Student: The site centres on a histidine, the kind HPt domains use to relay phosphoryl groups. The target is an HPt domain-containing protein from Bacillota: MQTFKEIFEAYGADYETTMERFMGSEETYREFLDMLFDDDNLANLGEAIESGNLDMAFEAAHTLKGVAGNMGLKRLYEAVCDMVDPLRRREQRNDYDVLYESVKTEFHEVDKLRQSLKKGERI

The starting minibinder, 64 residues long, is: MLIELDVDEAEVEREDDDHLTLRVVDRPPDVPSPSIVRVRYDGRVYEALVRRDGDALYIYAQFA

Here is the predicted structure of the unmutated complex.
């Protein structure tokens, strides 16, 4: 069985820097991580891209950026930033769907991290 | 269903260049816990995670 720190760092995230933000509370972090997967922002982003609603797309992406940044989820953060930057300017682009697929890929990798953290933490 | 908060008074638990952790004890906002909110504090806007713990609301914010 691996510790939270070992699993978090195997994913590639910086445990010390991230957990300092949450005052060392792994329980708090787990609650936010679970909330991320109960939240509608990823789906809302996808729907906004499909409908061409760049205002809604920006808001959903900007929210995901804030969550990913707060939680030290670097790869998800970077994938979301690739969407947020042009969406902030409301740029018309043909590749938002490709960028969104990258966000979904990293979101699924975070879900794998989340599941690993649940399995590694036995009481 | 964006939740926006104006926070006037809070204890700063941690602060660095990009992140701010606030603790609100006196009349904390009635928001879901955990949740994602947008927070205005000290004239700046943040994207934030919020969690209630006892009588306090903790706000984990990143500059917007």

Tutor: That histidine is the target's H62, on a largely helical surface facing the binder's strands. All structures and binding outcomes here are computed, not measured.

Student: So if I introduce P34K+R38I+L49M+A64F into the binder, does binding go down?

Tutor: Yes, predicted binding drops sharply. M49 keeps leucine's contacts and F64 rests on target H62, but K34 trades the target's hydrophobic F32 and M35 for E31, and I38 loses the salt bridge to target E59. Either loss could contribute.

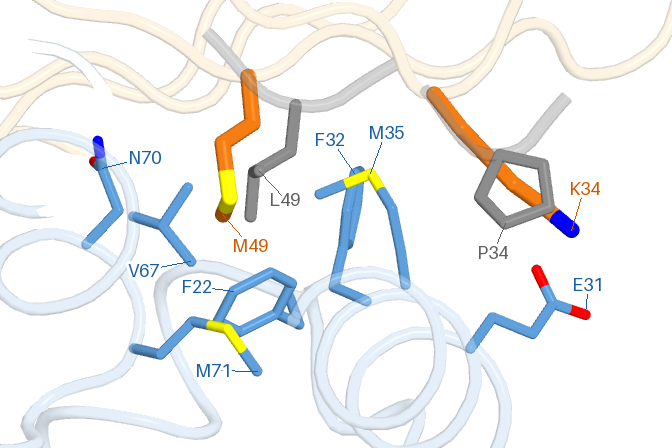
L49M and P34K near target F22, E31, F32 and M35, with old side chains gray, new ones orange and target residues blue. Only one of the repeated predictions is pictured each time, with dashes for its possible hydrogen bonds; the description keeps to bonds found in a majority of the models.

Student: I'm considering ordering E47D+Y60R. Does it bind better or worse than the starting design?

Tutor: Much worse in the prediction, with no reliable bound arrangement. Binder E47 was hydrogen-bonded to target H62, and Y60 lay against target R21, F22, T28 and F32. Arginine may suit that aromatic patch poorly, though the two replacements can't be separated.

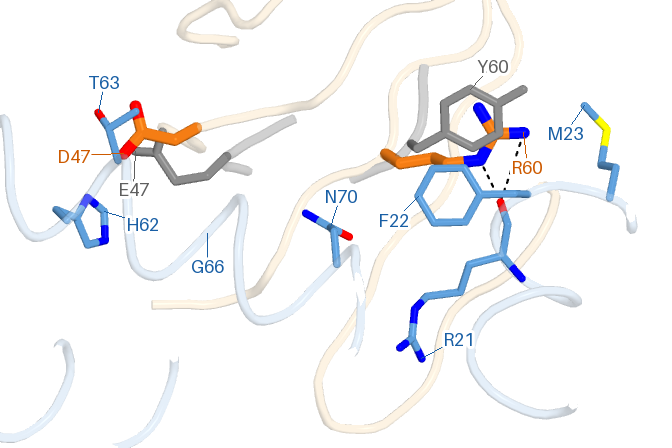
Y60R and E47D near target R21, F22, H62 and N70.

Student: Can I order R38H without worrying about losing binding?

Tutor: No, binding likely drops. Shorter and mostly uncharged, histidine gives up the salt bridge to target E59 and finds no steady partner. Binder E47 also loses its backbone hydrogen bond to target N70, so the cost may be partly indirect.

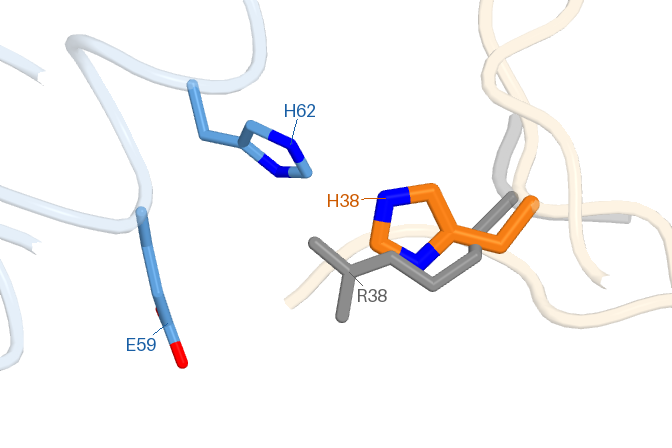
R38H near target E59 and H62.

Student: What is the expected binding outcome of P34L+E47H?

Tutor: Probably improved binding, making this the current lead. L34 lies against target E31 and F32, where proline touched F32 and M35. H47 gives up glutamate's hydrogen bonds but packs against target H62, T63 and G66, and binder L2 now reaches T63. A closer fit may explain the gain, which belongs to the pair.

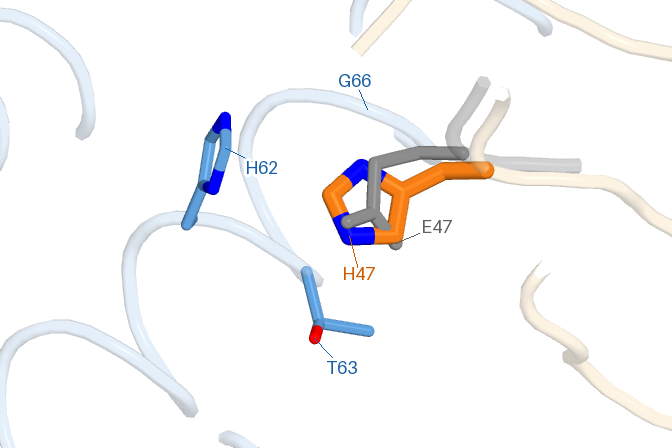
E47H near target H62, T63 and G66.

Student: If I add A64Q, does binding go down?

Tutor: No, it is predicted to rise, so Q64 stays. Alanine only grazed target H62, whereas glutamine packs against it, and binder I36 regains a contact with target T63. The longer, polar side chain plausibly suits this edge of the site.

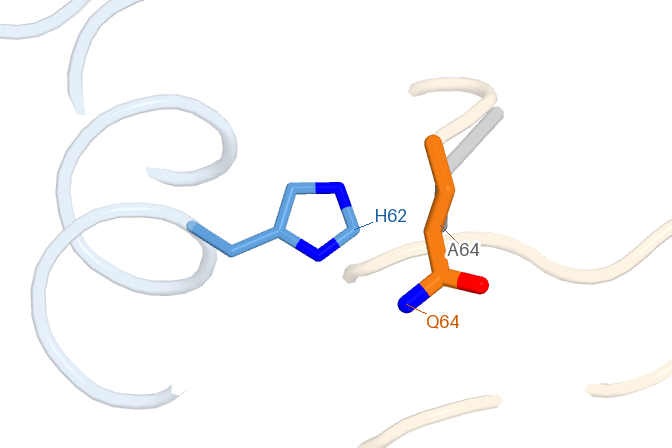
A64Q near target H62.

Student: Would L34W+L49F bind better or worse than the current lead?

Tutor: Far worse, by prediction, and no dependable complex emerges. L34 covered target E31, F32 and M35, while L49 nestled among target F22, F32, V67, N70 and M71. Two bulky rings may overcrowd these neighbouring spots.

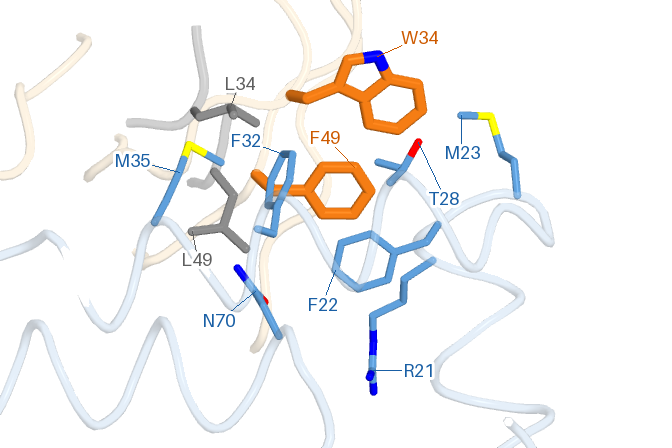
L49F and L34W near target F22, F32, M35 and N70.

Student: Can I order R51K+Y60F without losing binding?

Tutor: Yes, binding should improve, and both are carried forward. K51 preserves arginine's hydrogen bond to target T28 and salt bridge to E31. F60 keeps tyrosine's contacts and adds target M23. Shedding a hydroxyl may suit this greasy patch, but lysine could share the credit.

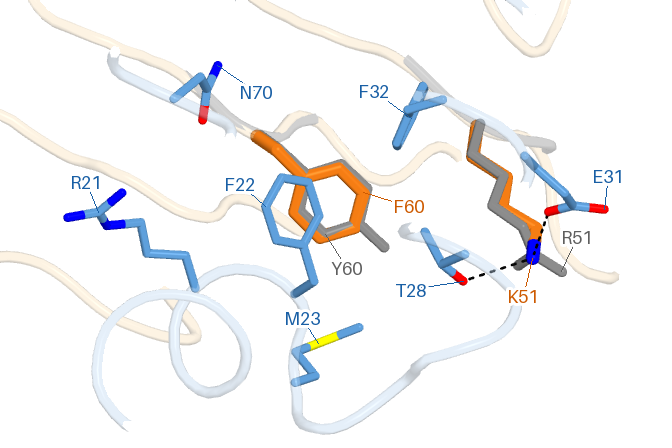
Y60F and R51K near target F22, M23, T28, E31 and F32.

Student: What should I expect from D18E+H19F?

Tutor: Probably unchanged binding, so neither is kept. F19 extends histidine's contact with target R21 to G69 and N70, and E18 brushes target Y77. Meanwhile binder Q62 stops packing against target G66 and N70, perhaps cancelling any gain.

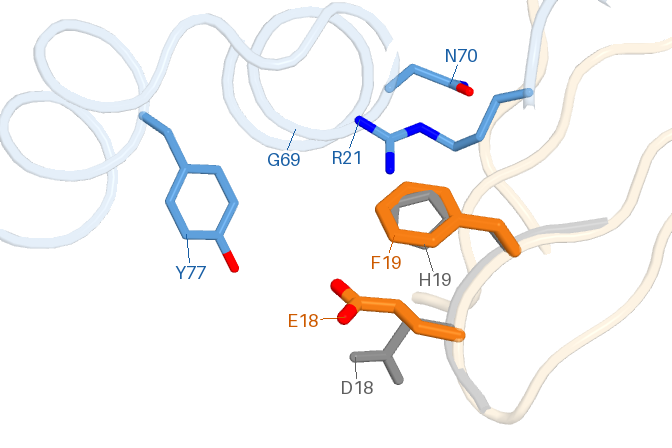
H19F and D18E near target R21, G69, N70 and Y77.

Student: So if I introduce K51R+F60R, does binding go down?

Tutor: Yes, steeply in the model, which finds no convincing placement for the binder. Earlier leads carried R51, so suspicion falls on R60. It swaps the ring lying against target F22, M23 and F32 for a positive charge near target R21.

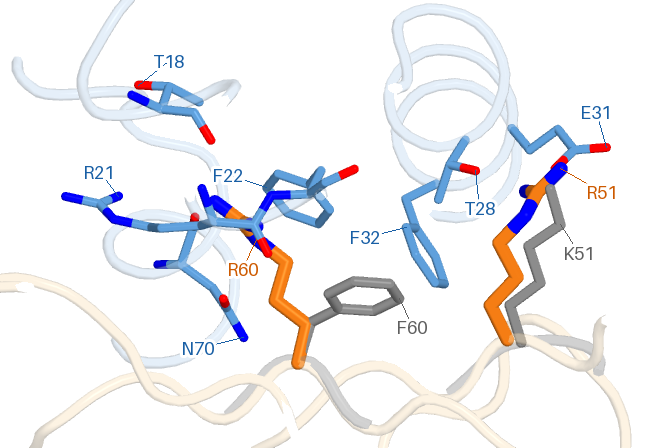
F60R and K51R laid onto the earlier design's pose, near target R21, F22, E31 and F32.

Student: I'm weighing R14Y+H19F+L20V+Q62M. Better or worse than the current lead?

Tutor: Better; predicted binding improves, and all four stay. Y14 gives up a salt bridge to target E20 but packs against both E20 and R21. F19 touches target R21 and G69, and M62 trades glutamine's hydrogen bond to target N70 for packing on G69 and Y77. V20 has no steady target contact. Broader nonpolar coverage may help, though no single replacement can claim the gain.

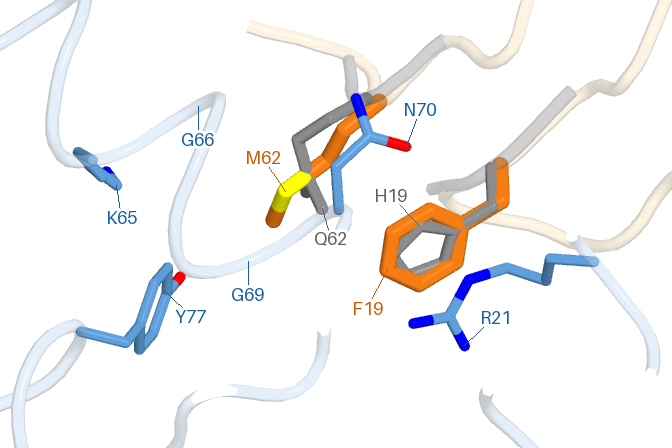
Q62M and H19F near target R21, G69, N70 and Y77.

Student: Is T21W+L34F safe to order?

Tutor: No, binding likely falls a long way. F34 adds target M35 to leucine's contacts, but W21 loses threonine's hydrogen bond to the backbone of target R21. Binder E13, F19 and L49 each lose a contact too, suggesting that the extra bulk disturbs the fit.

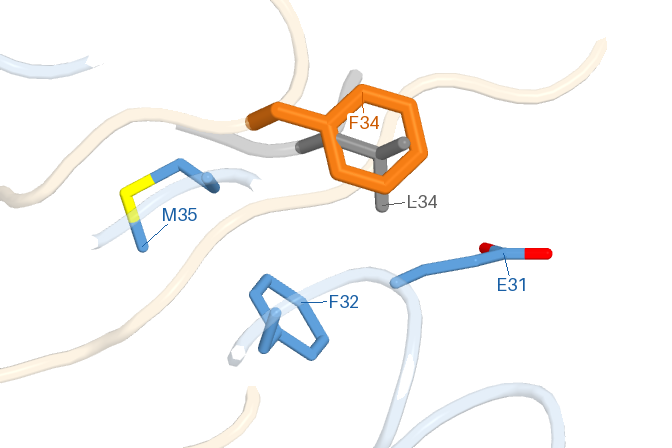
L34F near target E31, F32 and M35.

Student: What is the expected outcome of I36P+V39L?

Tutor: Probably no change, and the current lead stands. P36 keeps target T63 but leaves M35 and V67, while binder position 39 makes no steady contact either way. Even R38's salt bridge to target E59 disappears, so that bridge alone may not explain the cost of R38H.

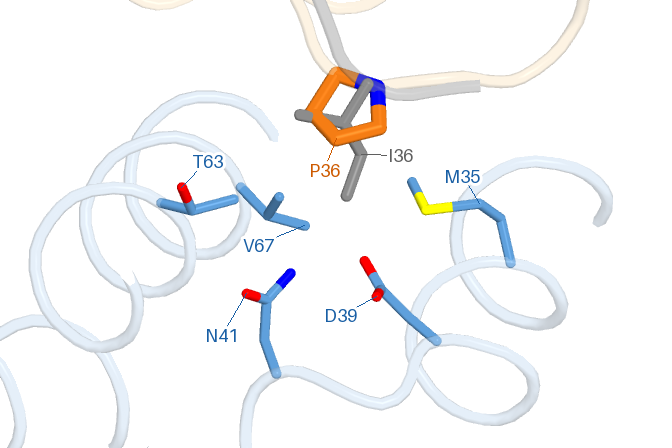
I36P near target M35, T63 and V67.

Student: If I introduce I36A+H47D, does binding go down?

Tutor: No, it is predicted to hold steady, and neither is adopted. A36 only skims target M35, T63 and V67. D47 loses target T63 but hydrogen-bonds to H62, as binder R38 now does, which may compensate. Aspartate's tolerance here also points toward Y60R as the trouble in the earlier E47D+Y60R round.

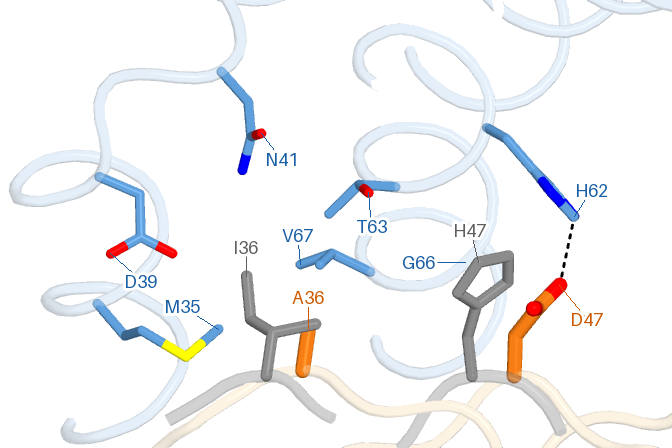
H47D and I36A near target M35, H62, T63 and V67.

Student: Does Y14N+L49F bind better or worse than the current lead?

Tutor: Much worse, according to the prediction. N14 keeps target E20 but loses R21. F49 gains target M35 and loses F22, and binder H47's backbone hydrogen bond to target N70 goes. The ring may fit leucine's pocket badly, though N14 could contribute.

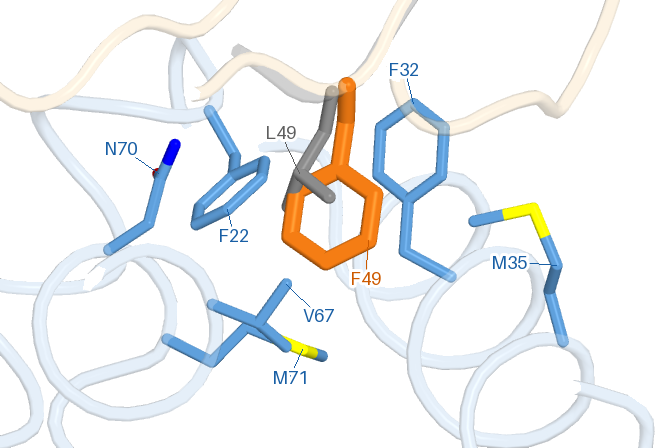
L49F near target F22, F32, M35 and V67.

Student: Can I order L2K+E13K+L34M+L49A without worrying?

Tutor: No, expect a large drop in binding. K2 leaves target T63 for a salt bridge with E59, while K13 and M34 keep their predecessors' contacts. A49 retains only target F32, abandoning F22, V67, N70 and M71. That underfilled pocket is the likeliest cause.

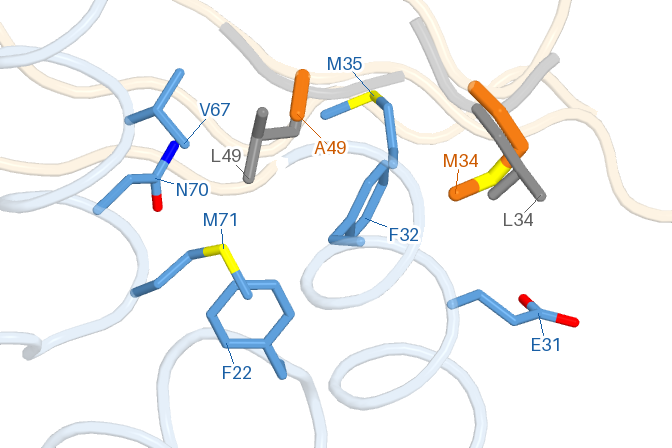
L49A and L34M near target F22, F32, V67 and M71.

Student: What outcome is expected for L2I+F60A?

Tutor: Probably greatly diminished binding. I2 loosens from target T63. A60 keeps the backbone hydrogen bond to target N70 but loses all the ring's packing against R21, F22, M23, T28 and F32, which presumably matters more.

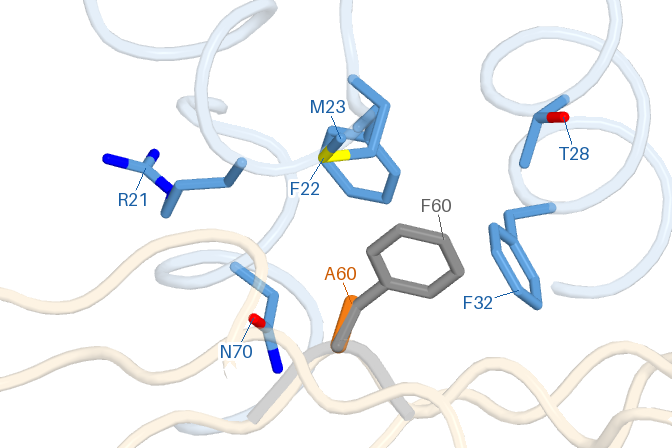
F60A near target R21, F22, M23, T28 and F32.

Student: So with S35A+F60H, does binding go down?

Tutor: Yes, predicted binding drops. Binder position 35 makes only glancing contact before and after. H60 still meets target F22 and F32 and hydrogen-bonds to R21's backbone, but no longer packs against R21, M23 or T28. A smaller, polar ring seems only a partial substitute.

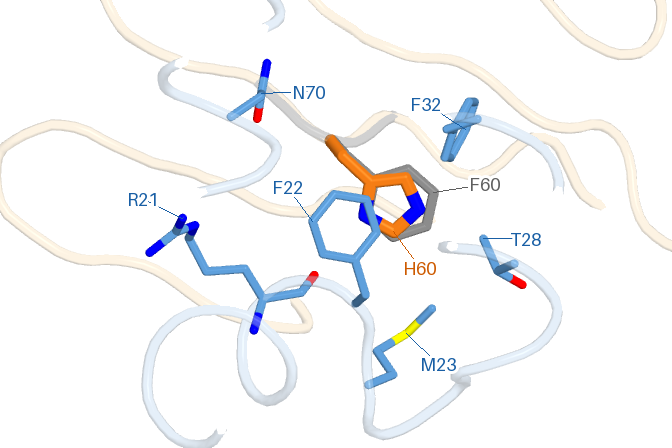
F60H near target R21, F22, M23 and F32.

Student: Would D16S bind better or worse than the current lead?

Tutor: Neither; it is predicted to be about the same and isn't kept. This position lies in a binder loop, where neither side chain steadily touches the target.

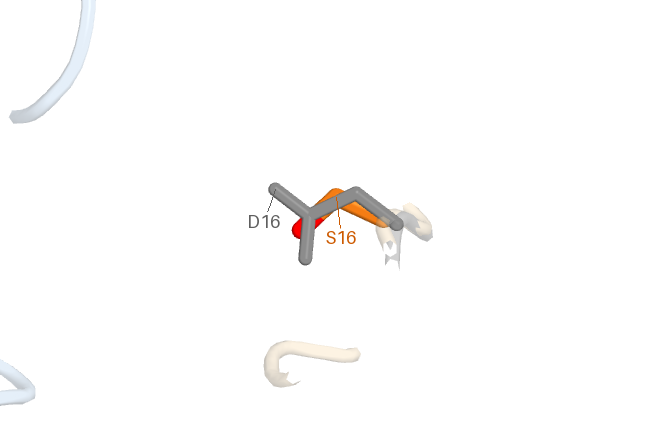
D16S, with no target residue close enough to be drawn.

Student: Which design comes out best, and what does this target want?

Tutor: The best carries R14Y+H19F+L20V+P34L+E47H+R51K+Y60F+Q62M+A64Q and is predicted to bind far better than the start: MLIELDVDEAEVEYEDDDFVTLRVVDRPPDVPSLSIVRVRYDGRVYHALVKRDGDALYIFAMFQ

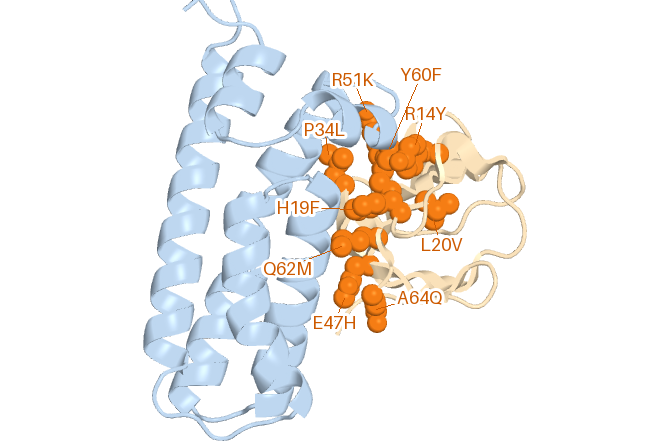
The final complex, with the target pale blue, the binder pale orange and side chains that differ from the start as orange spheres.

Tutor: The predictions favor a snug hydrophobic core, with binder L49 and F60 against the target's F22 and F32 and L34 alongside. Around it, they favor binder Y14 and F19 over target R21, M62 against target G69 and Y77, and H47 and Q64 beside target H62. Apart from Q64, these gains come in combinations.

They also favor keeping binder T21's hydrogen bond, R38 facing target E59, and a positive side chain at binder position 51 for target E31. Binder positions 16 and 36 look forgiving. Avoid arginine, alanine or histidine at binder position 60, phenylalanine or alanine at 49, and large rings at 21 or 34, remembering that each was tested alongside other replacements.